Client: Which surface does this minibinder cover on its target, the ribonuclease VapC from a Caldilineaceae bacterium?

The target sequence: MVFFDTSIVIAYYLPERYSGLVEAQYSANPQPTISSYVELEVMSVLSRLIRTNELKLEDARASADMFAAHLRHGYYTRITLHEEHYRLARDYIARFDLPLKAPDALHLAAAATERLPLVTADRQLARNAAALGIGVELLEPPAGPLAAAATG

The starting binder: MLSLEERLDIAEEAARRAYEDFDEEFDDDDDDDDDDRAEKIARLHEKTSVYQKFSAVIFALRREIRARQ

Structure prediction before any mutation:
Amino acid sequence: MVFFDTSIVIAYYLPERYSGLVEAQYSANPQPTISSYVELEVMSVLSRLIRTNELKLEDARASADMFAAHLRHGYYTRITLHEEHYRLARDYIARFDLPLKAPDALHLAAAATERLPLVTADRQLARNAAALGIGVELLEPPAGPLAAAATG
Amino acid sequence: MLSLEERLDIAEEAARRAYEDFDEEFDDDDDDDDDDRAEKIARLHEKTSVYQKFSAVIFALRREIRARQ
Repeated sequence: MVFFDTSIVIAYYLPERYSGLVEAQYSANPQPTISSYVELEVMSVLSRLIRTNELKLEDARASADMFAAHLRHGYYTRITLHEEHYRLARDYIARFDLPLKAPDALHLAAAATERLPLVTADRQLARNAAALGIGVELLEPPAGPLAAAATG
Repeated sequence: MLSLEERLDIAEEAARRAYEDFDEEFDDDDDDDDDDRAEKIARLHEKTSVYQKFSAVIFALRREIRARQ
């Protein structure tokens, strides 16, 4: 059982980024765990890619529709973030010794609270997870036009 | 030989059919058996994979058409 951050989920639904590496992660981890923040951040990433002309609106809507269908049909184990997750994320950042942004801190708090290893395509998040003693697997897809935007 | 546009039309129709097959098959059924749930998830993954392969073809063809215009 694993927790997927937004970088993994985005890679699964974007046509350009869909690869054998991401497919294997979903095959090995049926009903992977995501948080309510991942659900929000997926939309934020799609919105940004449209604004930067990296993704057409039609393609973004197709990805969002498939994600919504997967949520409805129980393709994910969905957790809701509560006060304790935000407090823990704040405590992670308050160490002031990691280059840790608020979105990433929420991913770490969710994975830690659920006692799940994190799967991510973001190298910095993987390093921060390791520094916090959170189990982590870094998935490094091939470099592509959209991959950098999801991990940025 | 099919043009890029004809290949795109075919891929778009295939993706549409793959999505409809996925969406039509998966109703909100009351399924109490864990084995049935695991089989449902495996089917969701398989049908998603079919759709995504066509979606990748569509993306590549649209990019190629734009590059030629």

Consultant: It lays two helices across a patch of target helices and loops. The first covers target M66, A69, H70 and H73; the second runs from target Q31 and Y75 past Y12 to P15 and D59. All structures and binding effects here are computed predictions, not laboratory measurements.

Client: What happens with F22V, K40D and F59R in the binder?

Consultant: That variant ranks lower, so the start remains the working design. F22 lay against target M66, A69 and H70, K40 grazed target H73, and F59 touched target E16. Losing the aromatic rings may hurt, but the variant cannot be placed reliably, so its contacts are unknown.

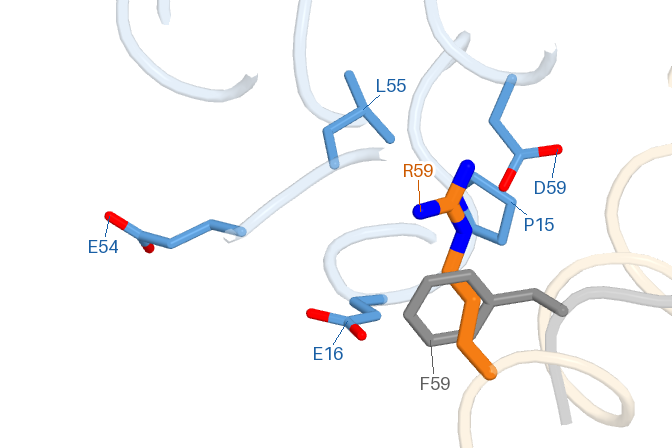
F59R near target P15, E16 and D59, with the old side chain gray, the new one orange and target residues blue. Here and below, any dashes link polar atoms that lie close in one sampled model; the discussion ignores those that don't recur across predictions.

Client: And D28G with I41L?

Consultant: The pair is predicted to boost binding greatly, and both are kept. In the binder's loop, D28 had no lasting contact, whereas G28 makes backbone hydrogen bonds to target R72 and H73. The backbones of binder F26 and D27 also reach target R72. L41 meets target Q31 and Y75, as isoleucine did. Glycine's flexibility may let the loop settle, though neither change is tested alone.

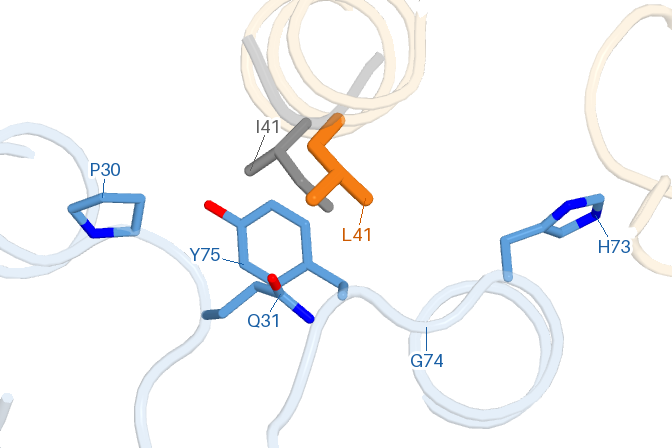
I41L beside target Q31, H73 and Y75.

Client: What about D31V, S55M and A56Q?

Consultant: This comes out ahead in the prediction and becomes the working design. On the second helix, M55 retains serine's contact with target P15 and extends to D59, while Q56 rests against target P15, which alanine only brushed. Longer side chains plausibly cover that proline better. Loop position 31 has no steady partner either way.

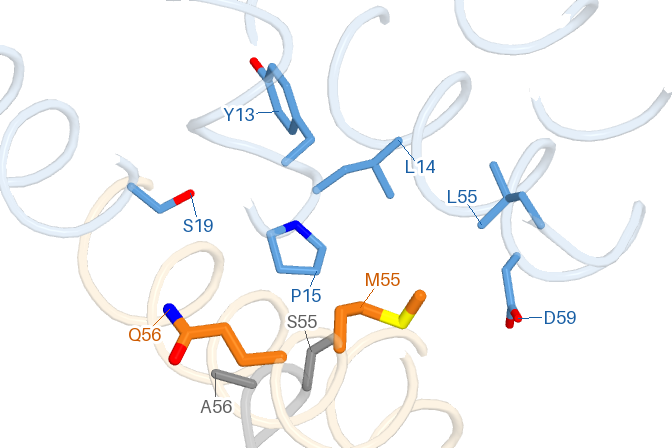
S55M and A56Q around target P15 and D59.

Client: How do F26L, G28D, L41S and L44I fare?

Consultant: They underperform badly in silico. The binder shifts, and the backbone bonds from positions 26 to 28 to target R72 and H73 disappear. L26 lies against target A69, H73 and Y75 instead. S41 loses target Q31, while I44 keeps leucine's partners. Restoring aspartate at 28 may unsettle the loop, but the causes are entangled.

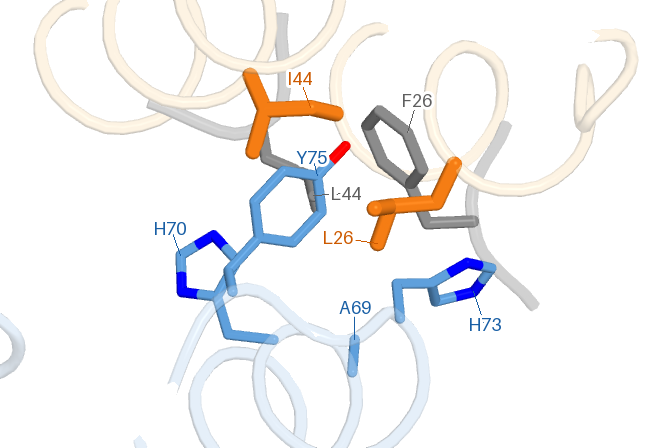
F26L and L44I near target A69, H70, H73 and Y75.

Client: And K40N with M55F?

Consultant: They are computed to be strongly unfavorable. F55 adds target L14 and L55 to methionine's contacts, and N40 loses lysine's faint touch on target H73. Binder D27 and G28 also lose their backbone bonds to the target, which may outweigh the ring's extra contact.

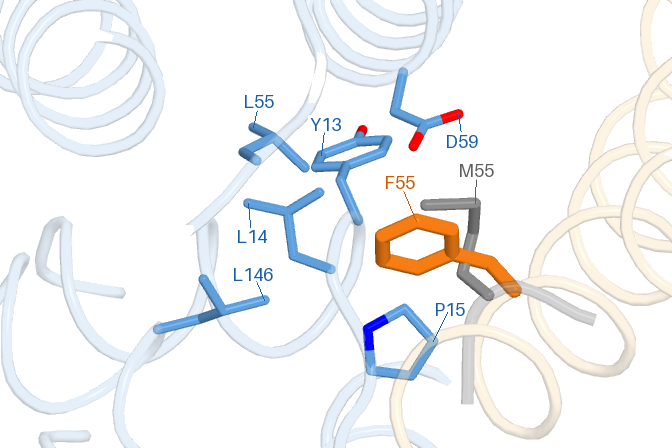
M55F among target L14, P15, L55 and D59.

Client: What do Y19F and Y51R do?

Consultant: The variant ranks far lower. Y19, on the first helix, lay against target A62, D65 and M66 and hydrogen-bonded to D65. F19 lacks the hydroxyl and holds none of these contacts. R51 keeps target M66 but loses A62, and binder F22 leaves target M66 and A69. The hydroxyl may help seat the first helix, though it is not tested separately.

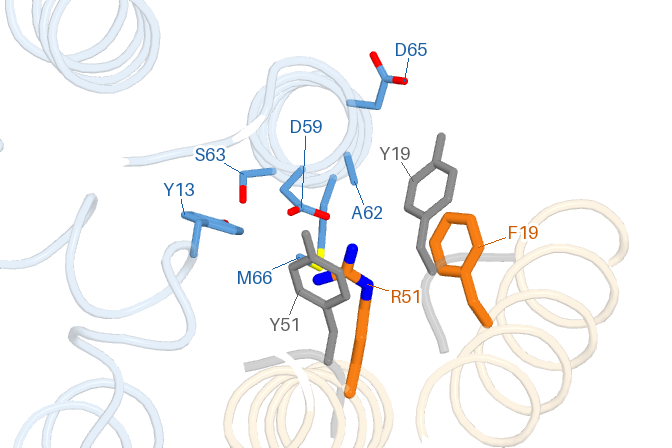
Y19F and Y51R near target A62, D65 and M66.

Client: How about Q52N, M55I and Q56A?

Consultant: Together they are predicted to diminish binding sharply. The shorter N52 bonds to the backbone of target Y12 instead of A11 and L14. I55 and A56 keep their predecessors' partners, yet binder residues 26 to 28 let go of target R72. The local contacts do little to explain that distant loss.

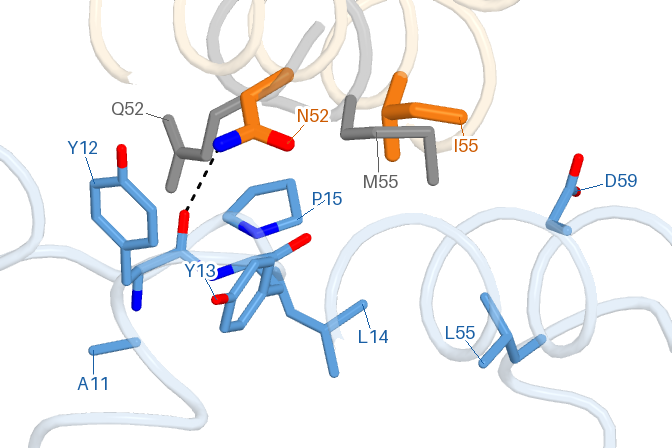
Q52N and M55I near target Y12, L14 and P15.

Client: And L44K, S49D, Y51F and F59K?

Consultant: This falls far behind in the prediction, with no dependable binding arrangement. L44 sat against target H70 and Y75, Y51 against A62 and M66, and F59 against P15 and L55. Lysines may suit those ring and nonpolar surfaces poorly, and aspartate could repel target E23, to which S49 hydrogen-bonded.

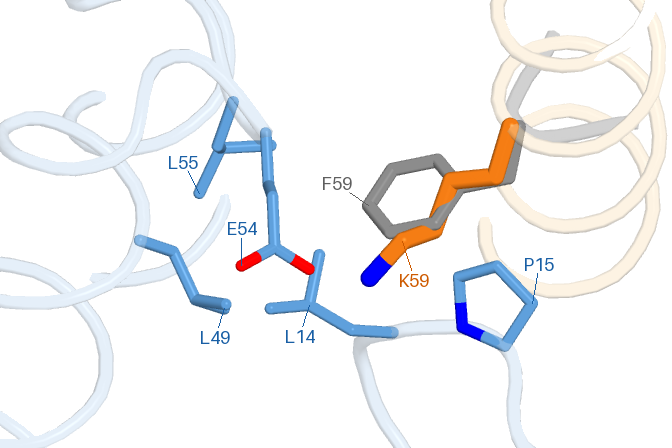
F59K near target L14, P15 and L55, with the variant laid onto the earlier design's pose.

Client: What comes of H45F, S49N and F59M?

Consultant: They underperform heavily in silico. H45 hydrogen-bonded to target Y12, S27 and Y75; phenylalanine touches them but cannot make those bonds. N49 adds bonds to target Y12 and Y18, while M59 trades target L55 for E16. Binder F26 also loses its backbone bonds. The new polar contacts apparently fail to compensate.

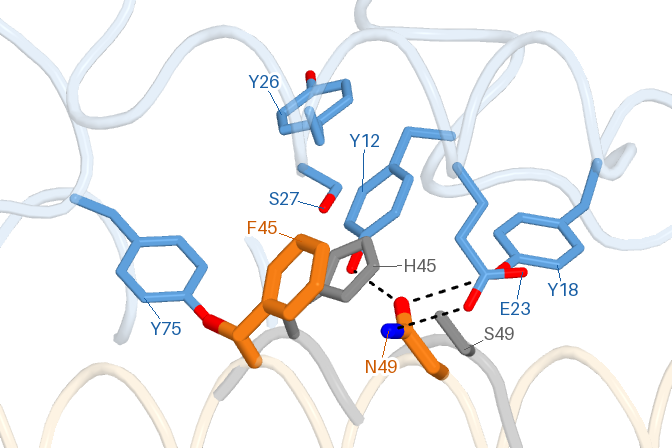
H45F and S49N among target Y12, E23, S27 and Y75.

Client: And F26Y with R37T?

Consultant: That pair ranks much lower. Y26 touches target A69 and H73, but the backbone bonds from binder positions 26 to 28 vanish. T37 loses arginine's glancing contact with target H73 and G74. Even an added hydroxyl may displace the loop, though threonine could contribute.

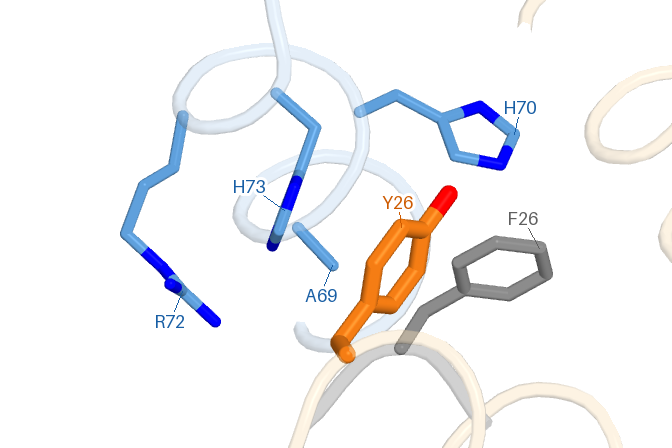
F26Y beside target A69, R72 and H73.

Client: What about R37Q and L44M?

Consultant: These are computed to be favorable, and both carry forward. Q37, on the second helix, hydrogen-bonds to the backbone of target H73, which arginine only skimmed. M44 keeps target H70 and Y75 and adds H73, suggesting that a flexible nonpolar chain fits well among these rings. The gain comes despite binder G28 losing its bond to target H73 and H45 losing target Y12.

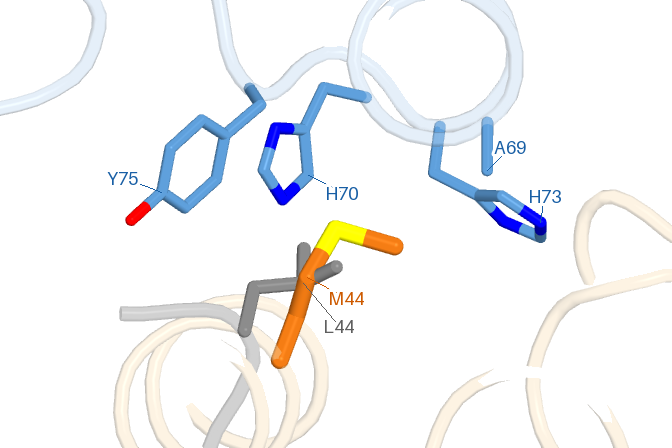
L44M among target H70, H73 and Y75.

Client: How do E12Q and F22Y compare?

Consultant: They come out far behind in the prediction. F22 spanned target M66, A69 and H70, but Y22 retains only M66. Q12 loses a marginal contact with target K56, and binder Q37 loses its new bond. A hydroxyl may fit poorly on this largely nonpolar patch.

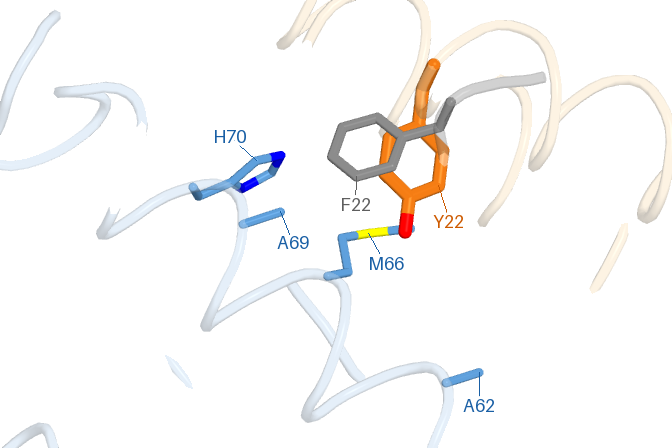
F22Y near target M66, A69 and H70.

Client: And F22Y paired with F26D?

Consultant: That is predicted to diminish binding severely. Y22 now hydrogen-bonds to target H70 but leaves M66 and A69. D26 scarcely reaches target H73, lacking both phenylalanine's ring and its backbone bonds. Both variants with Y22 cover less of the patch, which points toward phenylalanine.

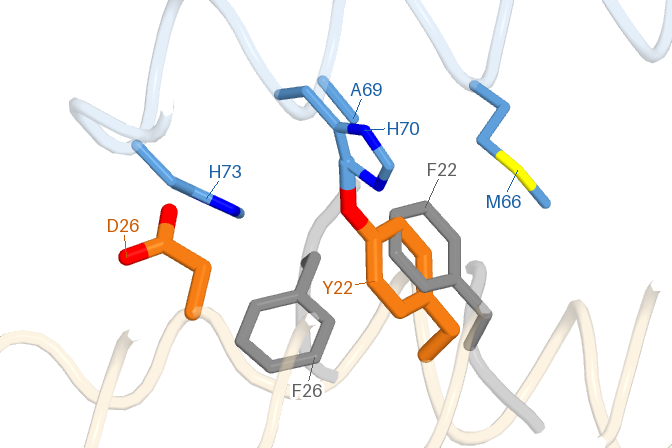
F22Y and F26D near target M66, H70 and H73.

Client: What happens with M44H and F59Q?

Consultant: They are computed to be very unfavorable. H44 hydrogen-bonds to target Y75 but gives up H70 and H73. Q59 keeps target P15 and meets E16, but abandons L14 and L55. Both swap nonpolar coverage for polarity, a likely cost, and binder F26 and Q37 lose their hydrogen bonds.

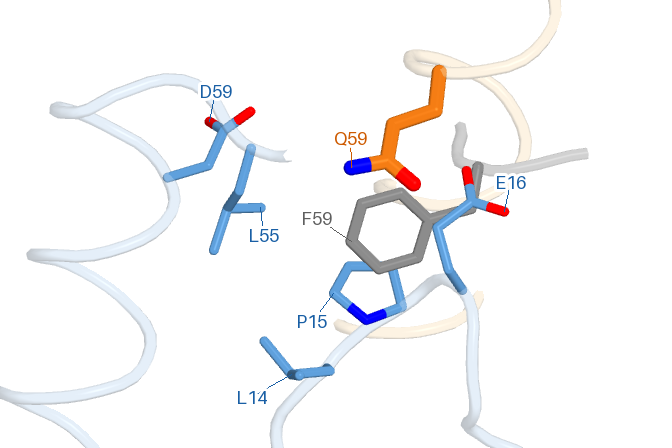
F59Q near target L14, P15, E16 and L55.

Client: And F26N with L41T?

Consultant: The variant ranks far lower. N26 hydrogen-bonds to target R72 and H73 but has no ring to lay against H73. The smaller T41 loses target Q31 and hardly reaches Y75. Hydrogen bonds alone seem a poor substitute for that packing.

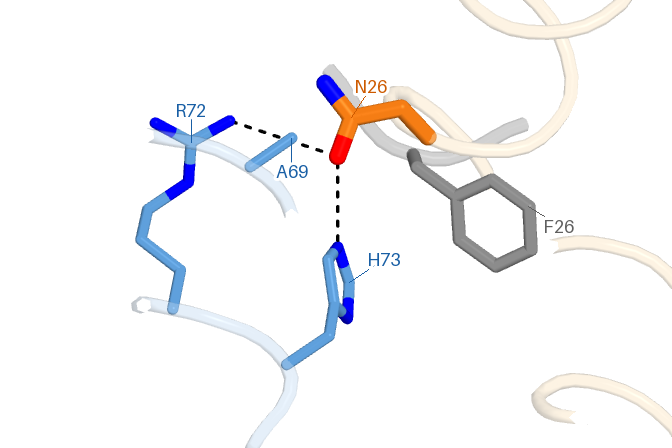
F26N beside target R72 and H73.

Client: What do D23E, D27G, Y51R and Q52N give?

Consultant: They outperform the working design in silico, and all are kept. R51 lies against target M66, as tyrosine did, adds A62, and hydrogen-bonds to S63 and the backbone of D59. N52 keeps the bond to target Y12's backbone and adds one to E23. G27 preserves the backbone bond to target R72, while binder E23, previously a noncontacting aspartate, sits near the like-charged target D65. Y51R and Q52N each appeared in a losing variant, so their value probably depends on the accompanying changes.

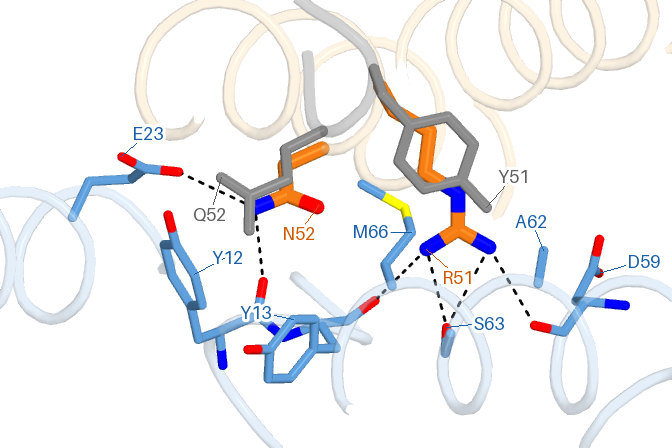
Q52N and Y51R near target Y12, E23, D59, S63 and M66.

Client: And A14L with E64A?

Consultant: They rank about level and are not adopted. Neither helical position steadily contacts the target, before or after.

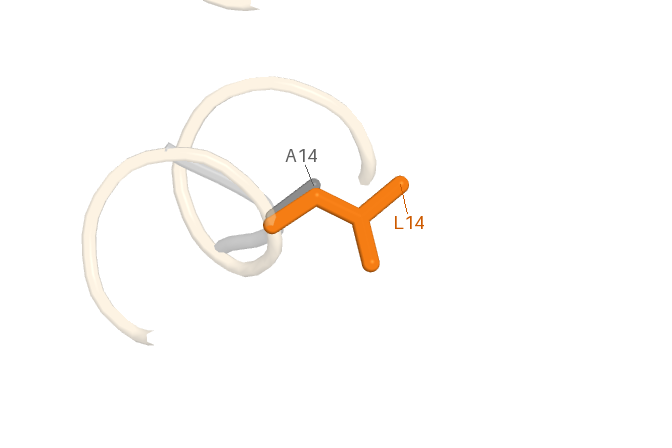
A14L, with no target residue close enough to draw.

Client: What about D34S and K53A?

Consultant: Predicted binding is essentially unchanged, so the working design stays. Neither loop position 34 nor helix position 53 holds the target, although binder R51 loses target A62.

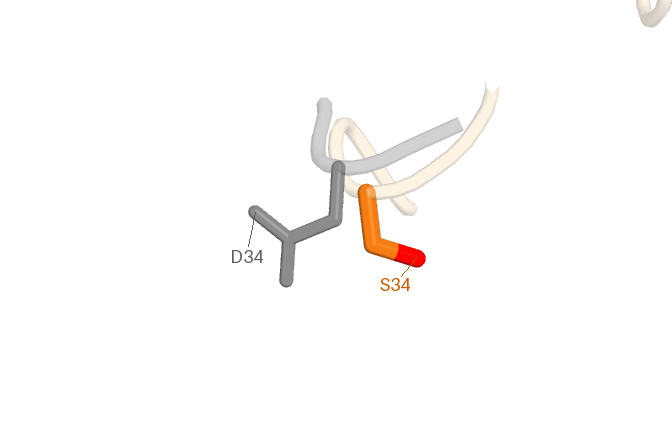
D34S, with no target residue close enough to draw.

Client: And R7Q, R66E and R68Q?

Consultant: They come out about even in the prediction and are left out. Binder Q56 gains contact with target R17, but the changed positions have no steady partners, which may be why their charge matters little.

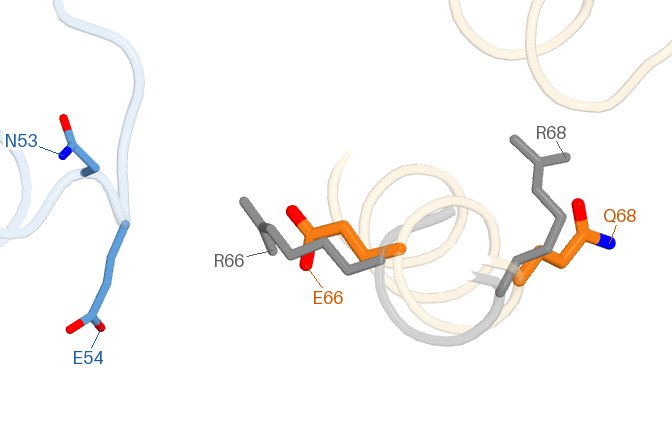
R66E and R68Q, with target N53 and E54.

Client: Which design is best overall?

Consultant: The one combining D23E, D27G, D28G, D31V, R37Q, I41L, L44M, Y51R, Q52N, S55M and A56Q. It ranks far above the start, with a confidently predicted interface.

Its sequence: MLSLEERLDIAEEAARRAYEDFEEEFGGDDVDDDDDQAEKLARMHEKTSVRNKFMQVIFALRREIRARQ

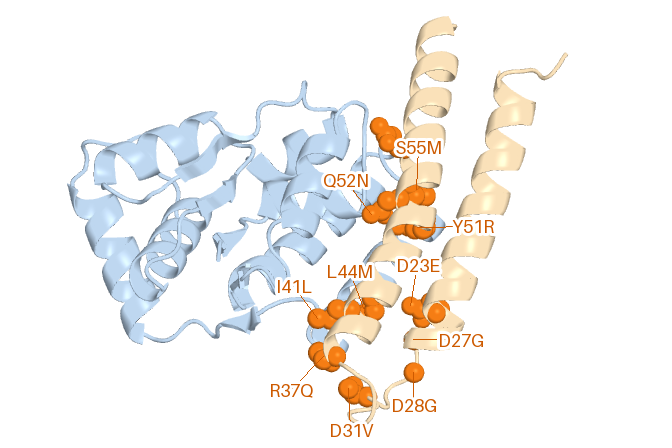
The final complex, with the target pale blue, the binder pale orange and side chains that differ from the start as orange spheres.

Client: So what does this target want from a binder?

Consultant: The predictions favor nonpolar coverage edged with hydrogen bonds, though every change was judged in company. On the first helix, they favor Y19 bonding to target D65, F22 over target M66, A69 and H70, and F26 against target H73. Glycine at 28 appears to help the loop's backbone hold target R72.

On the second helix, they favor nonpolar L41 and M44 around target Y75, and M55 and F59 around target P15. Polar groups belong where they find partners: Q37 with target H73, H45 with target S27 and Y75, T48 with target H70, S49 and N52 with target E23, R51 with target S63, and Q56 with target S19.

They argue against replacing the phenylalanines, even with tyrosine, making 41 or 44 polar, and disturbing the loop's backbone bonds. Changes confined to positions away from the interface make little predicted difference.